# Designing a minibinder against a putative pyridoxamine 5'-phosphate oxidase domain

The target is a pyridoxamine 5'-phosphate oxidase putative domain-containing protein from the Terrabacteria group.

Target sequence: MSTQQFTRNIDLDSARDLLERVPRACIGFADAQGPQAQPVTFVWLDKRYFIGIPDAVKRQPDAGQEVVLLVDEGVFFYDLRAVYVRGHVQPTLPPPNAQGSHRWFELFPIKIVAWDYGTLHEVEVPDEH

Starting binder: MTEKEKTAARLFEVLTGLGLYTLIESGSVRRAVNSLHFHVKAFSDFFGVSDDDAENIFEDVKEFLEKMNKIYVKAGLMEDEN

Predicted starting complex, target first:
């Protein structure tokens, strides 16, 4: 599978729309047994990344651990979009209107990449302030 | 088994589980395979899995999801997208 980076301007608009609308995501991180990945609840608020993991989930990232957050949507080729965020998590208080029994983490990004197959663009999205 | 082989095998295992979750949650093998495409892109990079291993993982998990979709359709648990 081969992808190319194209422009940053289109990715900023696509990344904003996806992050604001899609409440479901997954994360990946490593533990002593190797790679782990799981579904999470995701909230993007004030340009901050909040990840909710149900309390019942046994494998939780540690404070300060590097993870990858992946938010994606689409069924057909020209509506495929995704945002990849690599960064470190810290435990945090639930964001406003959070529901359910979840452990909440804030993700502090190191690298953000957005994909939008409707325009055949892939660019690295800069960290937001 | 080398550490790289262990990492690839574990990635295959976790992406199979995540792919099945997406298939069941969405009811769409097309959606699950599209998500798998992004899972492989993101997590093979993050975990340092070679492009060859990543391609093999994608193909193997995709084949599994397609087989599971056929089973679920036959059992009346999922609609046929075709």
């Amino acid at each position: 599978m081969s992808t190319q980076q194209f422009t940053r301007n289109i990715d900023l608009d696509s990344a904003r729309d996806l992050l604001e609308r899609v409440p479901r995501a997954c994360i990946g991180f490593a533990d002593a047994q190797g790679p782990q990945a799981q579904p999470v609840t995701f909230v993007w608020l004030d340009k901050r990344y909040f990840i909710g993991i149900p309390d019942a989930v046994k494998r939780q990232p540690d404070a300060g651990q590097e993870v990858v957050l992946l938010v994606d949507e689409g069924v057909f080729f020209y509506d495929l979009r995704a945002v990849y965020v690599r960064g470190h998590v810290q435990p945090t208080l639930p964001p406003p209107n959070a529901q359910g029994s979840h452990r909440w983490f804030e993700l502090f990004p190191i690298k953000i990449v957005a994909w939008d197959y409707g325009t055949l663009h892939e660019v690295e999205v800069p960290d937001e302030h | 088994m080398t550490e790289k082989e262990k990492t690839a095998a574990r990635l295959f295992e976790v992406l199979t589980g995540l792919g099945l979750y997406t298939l069941i949650e969405s009811g769409s093998v097309r959606r699950a395979v599209n998500s798998l495409h992004f899972h492989v892109k993101a997590f093979s990079d993050f975990f340092g899995v070679s492009d060859d291993d990543a391609e093999n993982i994608f193909e193997d998990v995709k084949e599994f999801l397609e087989k599971m979709n056929k089973i679920y359709v036959k059992a009346g648990l999922m609609e046929d997208e075709n």

Every structure and binding outcome here is a computational prediction, not a measurement.

## The V75 loop and neighbouring strands

Do L11V, R30K and N34V weaken the binder's predicted interaction with the target? L11 grazes target P35, R30 rests on target V75, and N34 hydrogen-bonds to the V75 backbone while touching target L80.

Result: Yes, the modelled interaction weakens, and the starting design remains the incumbent. V11 and K30 rest on the same partners, and V34 lies against V75 and L80. Valine's side chain cannot hydrogen-bond, which may account for some of the loss.

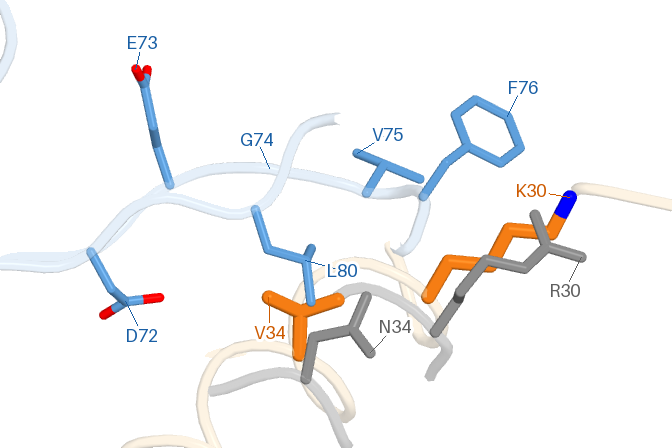
N34V and R30K beside target G74, V75 and L80, with old side chains gray, new ones orange and target residues blue. Each close-up shows one of several predicted models, with close polar atoms joined by dashes; some don't hold up in repeat predictions, and the text doesn't count them.

What is the predicted binding consequence of L11I, L18F and F47L? L11 skims target P35, L18 sits on target C26, Q38 and P39, and F47 covers target F29, A30 and P35.

Result: Greatly reduced predicted binding. I11 changes little, F18 loses Q38, and L47 only brushes A30 and P35. Leucine probably cannot cover the surface that the flat ring did, though the rigid ring at 18 may also fit poorly.

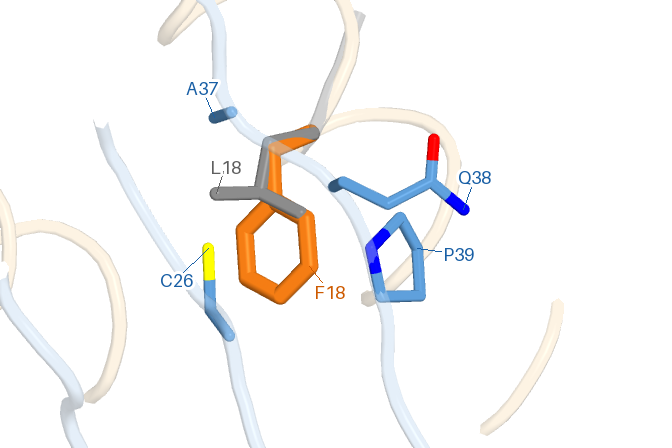
L18F with target C26, A37, Q38 and P39.

Are R10M, F38L and F58Y expected to weaken or strengthen the association? R10 hydrogen-bonds to target Q36 and the P35 backbone, near the like-charged target R59. F38 spreads across a patch including target L70, D72, L80, W115 and Y117, while F58 makes no lasting contact.

Result: Neither, in the model, and the incumbent stays. M10 rests on target G34 and P35 without hydrogen bonds, L38 gives up L70 and W115, and Y58 stays off the interface. Despite its reach, the ring at 38 appears dispensable.

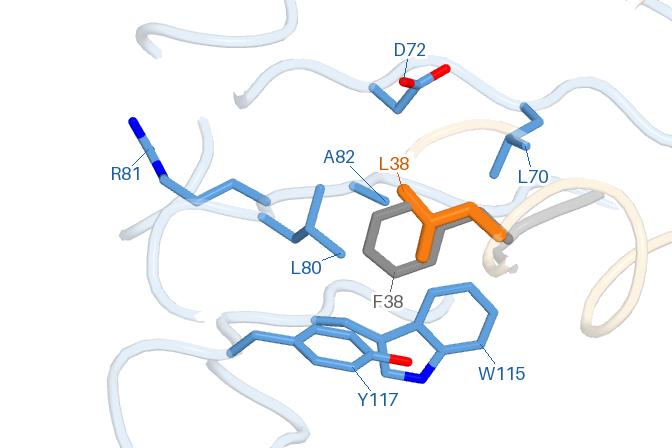
F38L with target L70, D72, L80, W115 and Y117.

## Around target P35 and F29

Does the R10Y, V14W, L18H variant weaken the modelled interaction? R10 bonds to target P35 and Q36, V14 touches target Q36 and A37, and L18 lies on target C26, Q38 and P39.

Result: Yes, the predicted interaction is far weaker. Y10 hydrogen-bonds to target R59, W14 takes over the C26, Q38 and P39 surface, and H18 ends up against target R24. The bulky tryptophan plausibly pushes the first helix out of place.

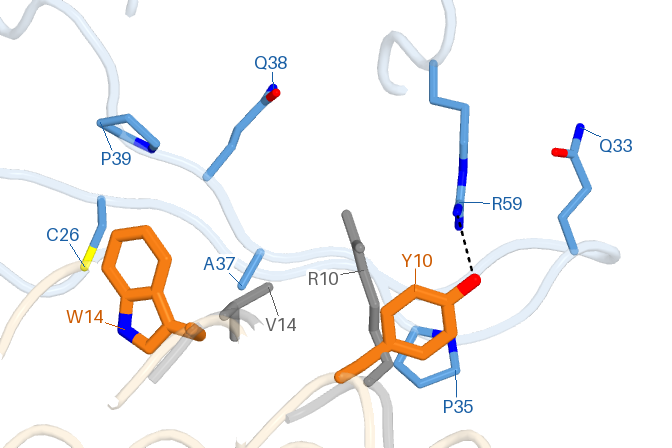
R10Y and V14W near target C26, P35, P39 and R59, with the old binder laid onto the new pose.

How do R10K, R30P and F47I affect predicted binding? R10 bonds to target P35 and Q36, R30 touches target V75, and F47 lies over target F29, A30 and P35.

Result: Modelled binding falls sharply. K10 loses the hydrogen bonds but stays near target R59, P30 leaves the target, and I47 retains only P35. Losing the ring at 47 is again a suspect, although proline may also disturb the second helix.

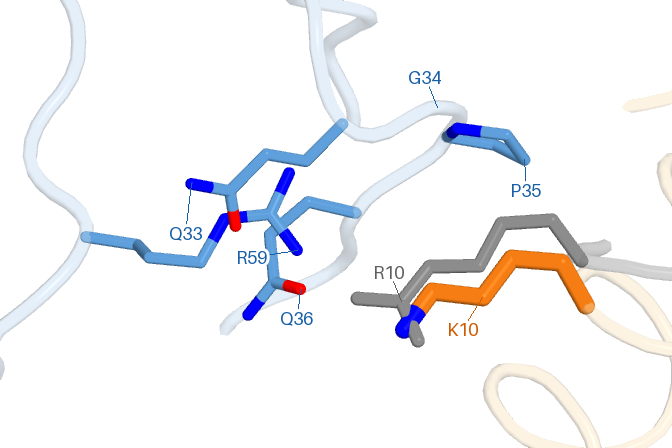
R10K with target P35, Q36 and R59.

Do R31K, D45M and F46L loosen or tighten the predicted association? R31 forms a salt bridge and a backbone hydrogen bond with target D72, D45 hydrogen-bonds to target Y84, and F46 rests on target E66, V67, V68 and R86.

Result: Neither; computed binding is about the same, so nothing is kept. K31 just reaches target G74, M45 has no lasting partner, and L46 shifts to target G28 and F29. The lost polar bonds may be worth little, or the new packing may offset them.

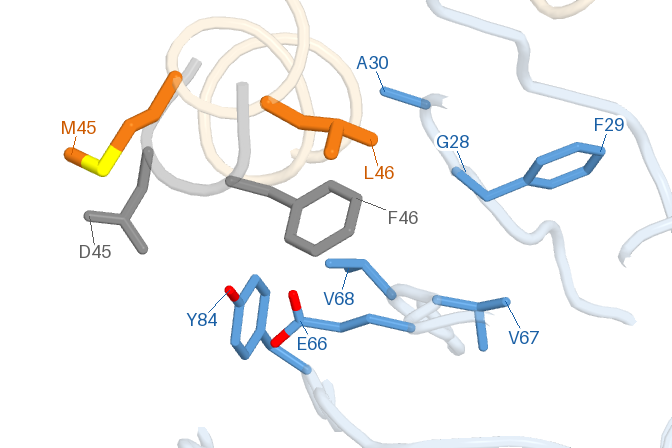
F46L and D45M with target G28, F29, V68 and Y84.

## The L80 patch and the strand surface

Is the interaction predicted to weaken with T7I, N34T and H37F? T7 touches target P35, N34 bonds to the target's V75 backbone, and H37 leans on and hydrogen-bonds to target Y117.

Result: No, the modelled interaction tightens, and this variant becomes the incumbent. I7 keeps P35, T34 bonds to the target's G74 backbone while touching V75 and L80, and F37 nestles against target F77, L80 and Y117. Phenylalanine seems suited to this greasy corner, and threonine offers the hydroxyl that valine lacked, but no single replacement can claim the gain.

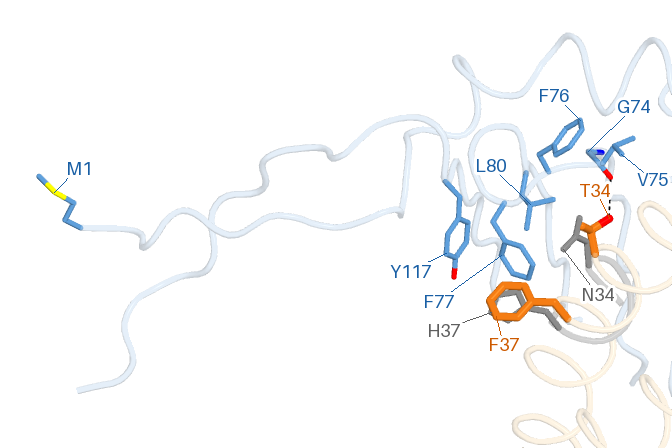
N34T and H37F with target G74, V75, F77, L80 and Y117.

What do L18A, Y21H and F38H mean for predicted binding? L18 covers target C26, Q38 and P39, Y21 also meets P39, and F38 spans the patch around target L70, L80 and Y117.

Result: Much poorer computed binding. A18 scarcely reaches C26 and P39, H21 keeps P39, and H38 adds a hydrogen bond to target D72. Alanine probably leaves a gap at 18, and a polar ring at 38 may be costly to bury.

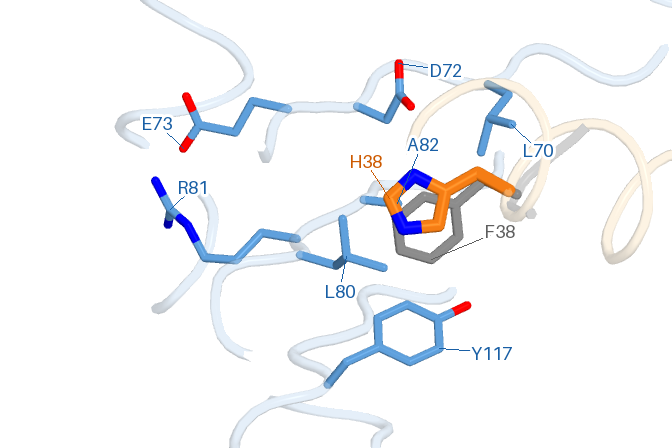
F38H with target L70, D72, L80 and Y117.

Does the K41R, A42K, F47Y variant weaken or strengthen the modelled association? K41 lies on target W115, A42 on target L70 and Y84, and F47 on target G28, F29, A30 and P35.

Result: It weakens the predicted association greatly. R41 leaves W115, and K42 touches Y84 and W115 but loses L70. Y47 hydrogen-bonds to the target backbone at F29 and Q36, yet loses G28 and A30. A long, charged lysine may be a poor fit where alanine sat close against the target.

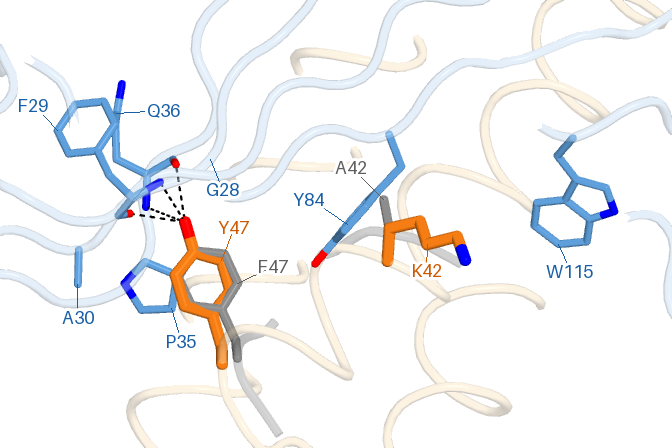
F47Y and A42K with target F29, P35, Q36, Y84 and W115.

Do R10V, F37V and F43W weaken the computed interaction? R10 bonds to target P35 and Q36, F37 touches target F77, L80 and Y117, and F43 lies across target C26, I27, G28, A37 and V68.

Result: Yes, the predicted interaction weakens. V10 touches target P35, Q36 and A37, V37 loses F77, and W43 trades target A37 for L70. Binder L18 and Y21 also lose contacts, suggesting that the larger ring nudges the neighbouring helix away.

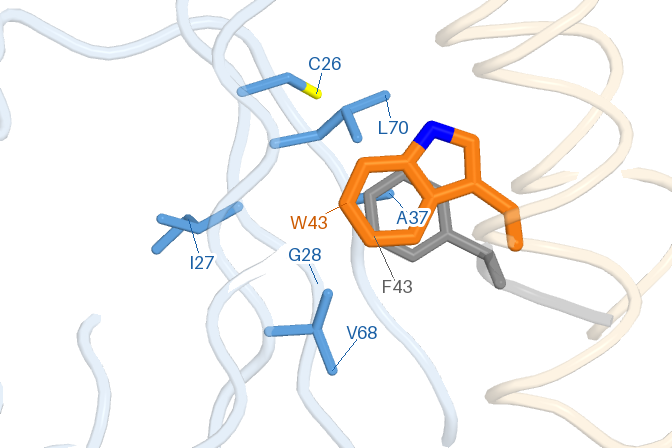
F43W with target C26, I27, G28, A37, V68 and L70.

What is the expected effect on binding of K41I, F43M and D45V? K41 touches target W115, F43 covers target C26 through G28 along with A37 and V68, and D45 bonds to target Y84.

Result: Predicted binding is greatly reduced, and the model finds no reliable placement for the binder, so new contacts cannot be read. Target G28 has no side chain and may need a flat ring above it. Isoleucine and valine, both branched near the backbone, could also strain the helix.

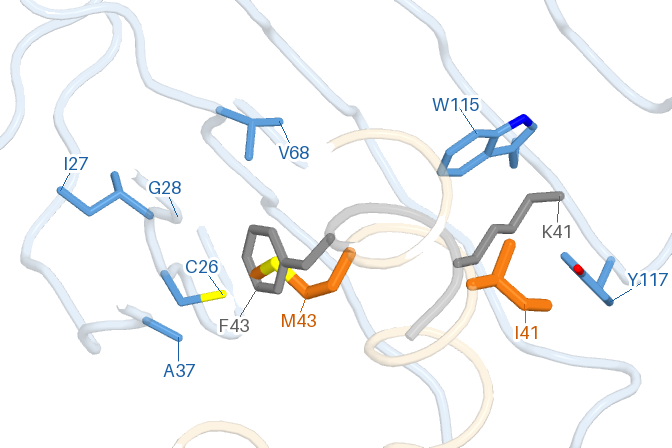
F43M and K41I with target C26, G28, V68 and W115.

Are L18M, F38A and D45E predicted to weaken or strengthen the association? L18 sits on target C26, Q38 and P39, F38 reaches from target L70 and D72 to L80, W115 and Y117, and D45 bonds to target Y84.

Result: They strengthen the modelled association, and all three pass into the new incumbent. M18 keeps leucine's partners, A38 touches only L80, and the longer E45 lies on Y84 and forms a salt bridge with target K111. That bridge may help, and less bulk at 38 may let the helix settle, but their shares cannot be separated.

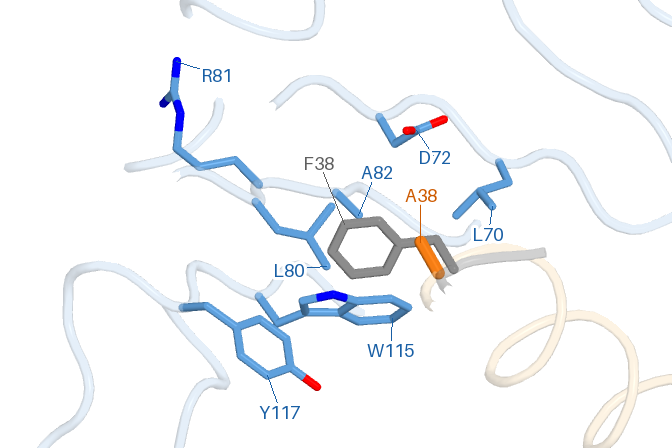
F38A with target L70, D72, L80, W115 and Y117.

## The R24, P35 and D72 edges

Does the Y21H, E25R, F47W variant weaken the predicted interaction? Y21 rests on target P39, E25 grazes target R24, and F47 covers target F29, A30 and P35.

Result: Yes, the modelled interaction weakens greatly. H21 keeps P39, R25 puts a positive charge beside R24, and W47 gains target G28 and Q36 but loses A30. Charge repulsion and an oversized ring are both plausible causes.

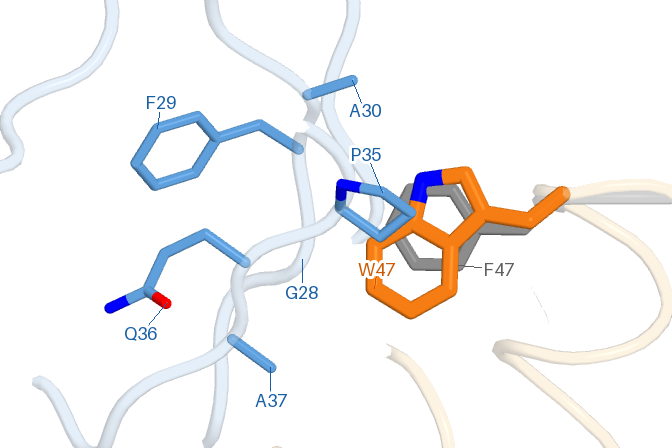
F47W with target G28, F29, A30, P35 and Q36.

What happens to predicted binding with R10M, R31N and S35R? R10 bonds to the target's P35 backbone, R31 to the target's D72 and G74 backbone with a salt bridge to D72, and S35 to D72.

Result: Computed binding drops steeply. M10 keeps only P35, N31 skims target G74 and V75, and R35 takes over the salt bridge. Earlier variants tolerated both R10M and the loss of R31's bonds, so crowding by arginine at 35 is the likelier explanation.

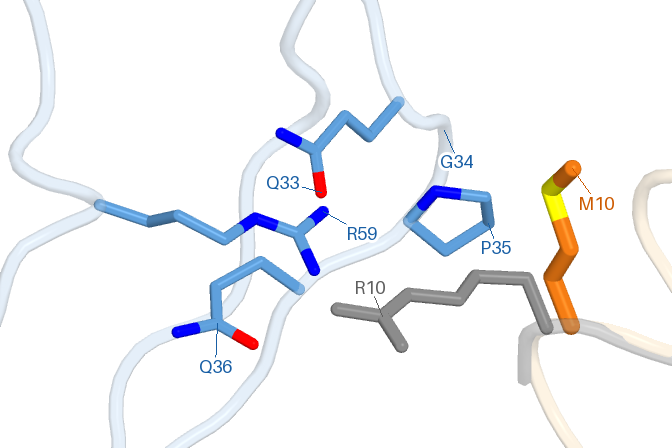
R10M with target G34, P35, Q36 and R59.

Do R10M, E25M and F47Y weaken or strengthen the computed association? R10 touches target G34 and P35, E25 brushes target R24, and F47 sits on target F29, A30 and P35.

Result: They weaken the predicted association. M10 touches P35, M25 has no lasting partner, and Y47 again bonds to the target's F29 and Q36 backbone while losing A30. Those hydrogen bonds may not repay the cost of burying a hydroxyl.

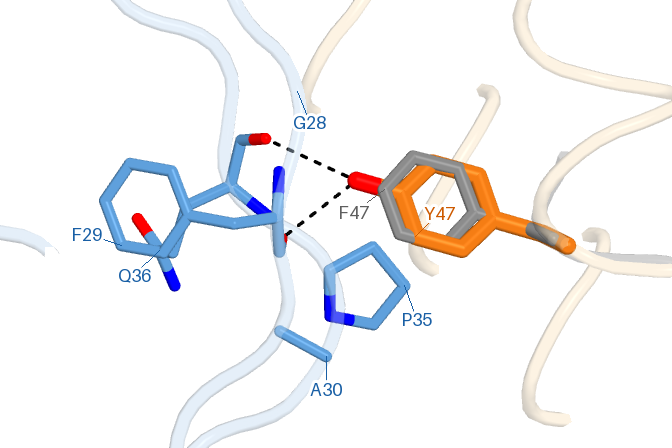
F47Y with target F29, A30, P35 and Q36.

Are R10W, L11M and T34L expected to weaken the interaction? R10 bonds to the target's P35 backbone, L11 skims P35, and T34 tucks against target G74 through F77 and L80, bonding to the V75 backbone.

Result: Yes, the modelled interaction is far weaker. W10 lies on target P35 and Q36, M11 loses contact, and L34 keeps most of the packing but loses the hydrogen bond. As with valine, the loop seems to miss a polar partner, though tryptophan's bulk may contribute.

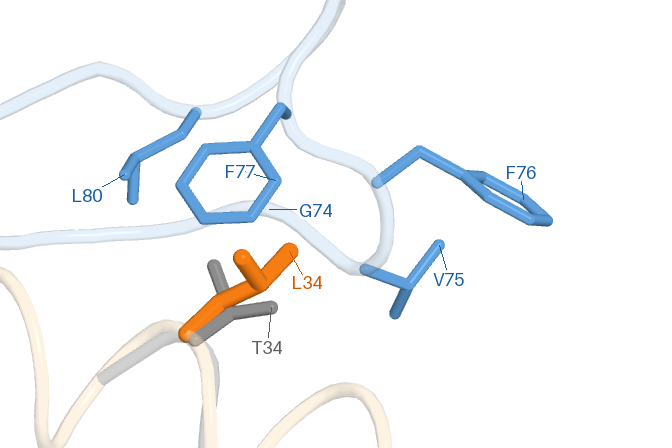
T34L with target G74, V75, F76, F77 and L80.

What is the predicted binding consequence of I7L, R10H and F37L? I7 touches target P35, R10 bonds to its backbone near target R59, and F37 meets target F77, L80 and Y117.

Result: Essentially unaltered predicted binding, so the incumbent stands. L7 and L37 keep their predecessors' partners, and H10 bonds to the target backbone at Q33 and P35. Leucine appears large enough to serve at 37.

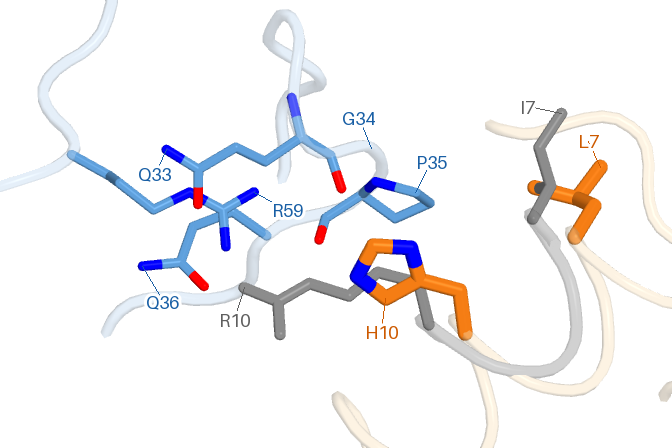
R10H and I7L with target Q33, G34, P35 and R59.

## What this target wants from a binder

The best design carries T7I, L18M, N34T, H37F, F38A and D45E. It is predicted to bind far better than the start, with a confidently modelled interface.

Final binder: MTEKEKIAARLFEVLTGMGLYTLIESGSVRRAVTSLFAHVKAFSEFFGVSDDDAENIFEDVKEFLEKMNKIYVKAGLMEDEN

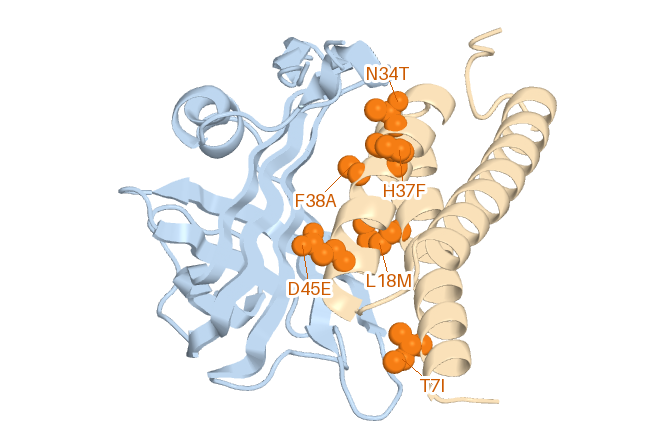
The whole final complex, with the target pale blue, the binder pale orange and side chains that differ from the start as orange spheres.

Because replacements came in groups, these preferences are inferences. The predictions favor phenylalanine at binder 43, over target C26 through G28, and at 47, against target F29, A30 and P35. Every variant that changed either fared worse. Position 18 suits leucine or methionine against target C26, Q38 and P39.

They also favor a small hydrogen-bonding residue such as threonine at binder 34, facing the target's G74 and V75 backbone. Beside it, phenylalanine or leucine at 37 reaches target F77, L80 and Y117. Alanine suffices at 38, and glutamate at 45 can pair with target K111. Position 10 is more forgiving, with methionine and histidine each appearing in a neutral variant.

The models argue against bulky residues at binder 14, 35 and 42, purely hydrophobic ones at 34, proline at 30, and a positive charge at 25 beside target R24. Extra contacts alone do not guarantee better predicted binding: side chains that fit the available space seem to matter more.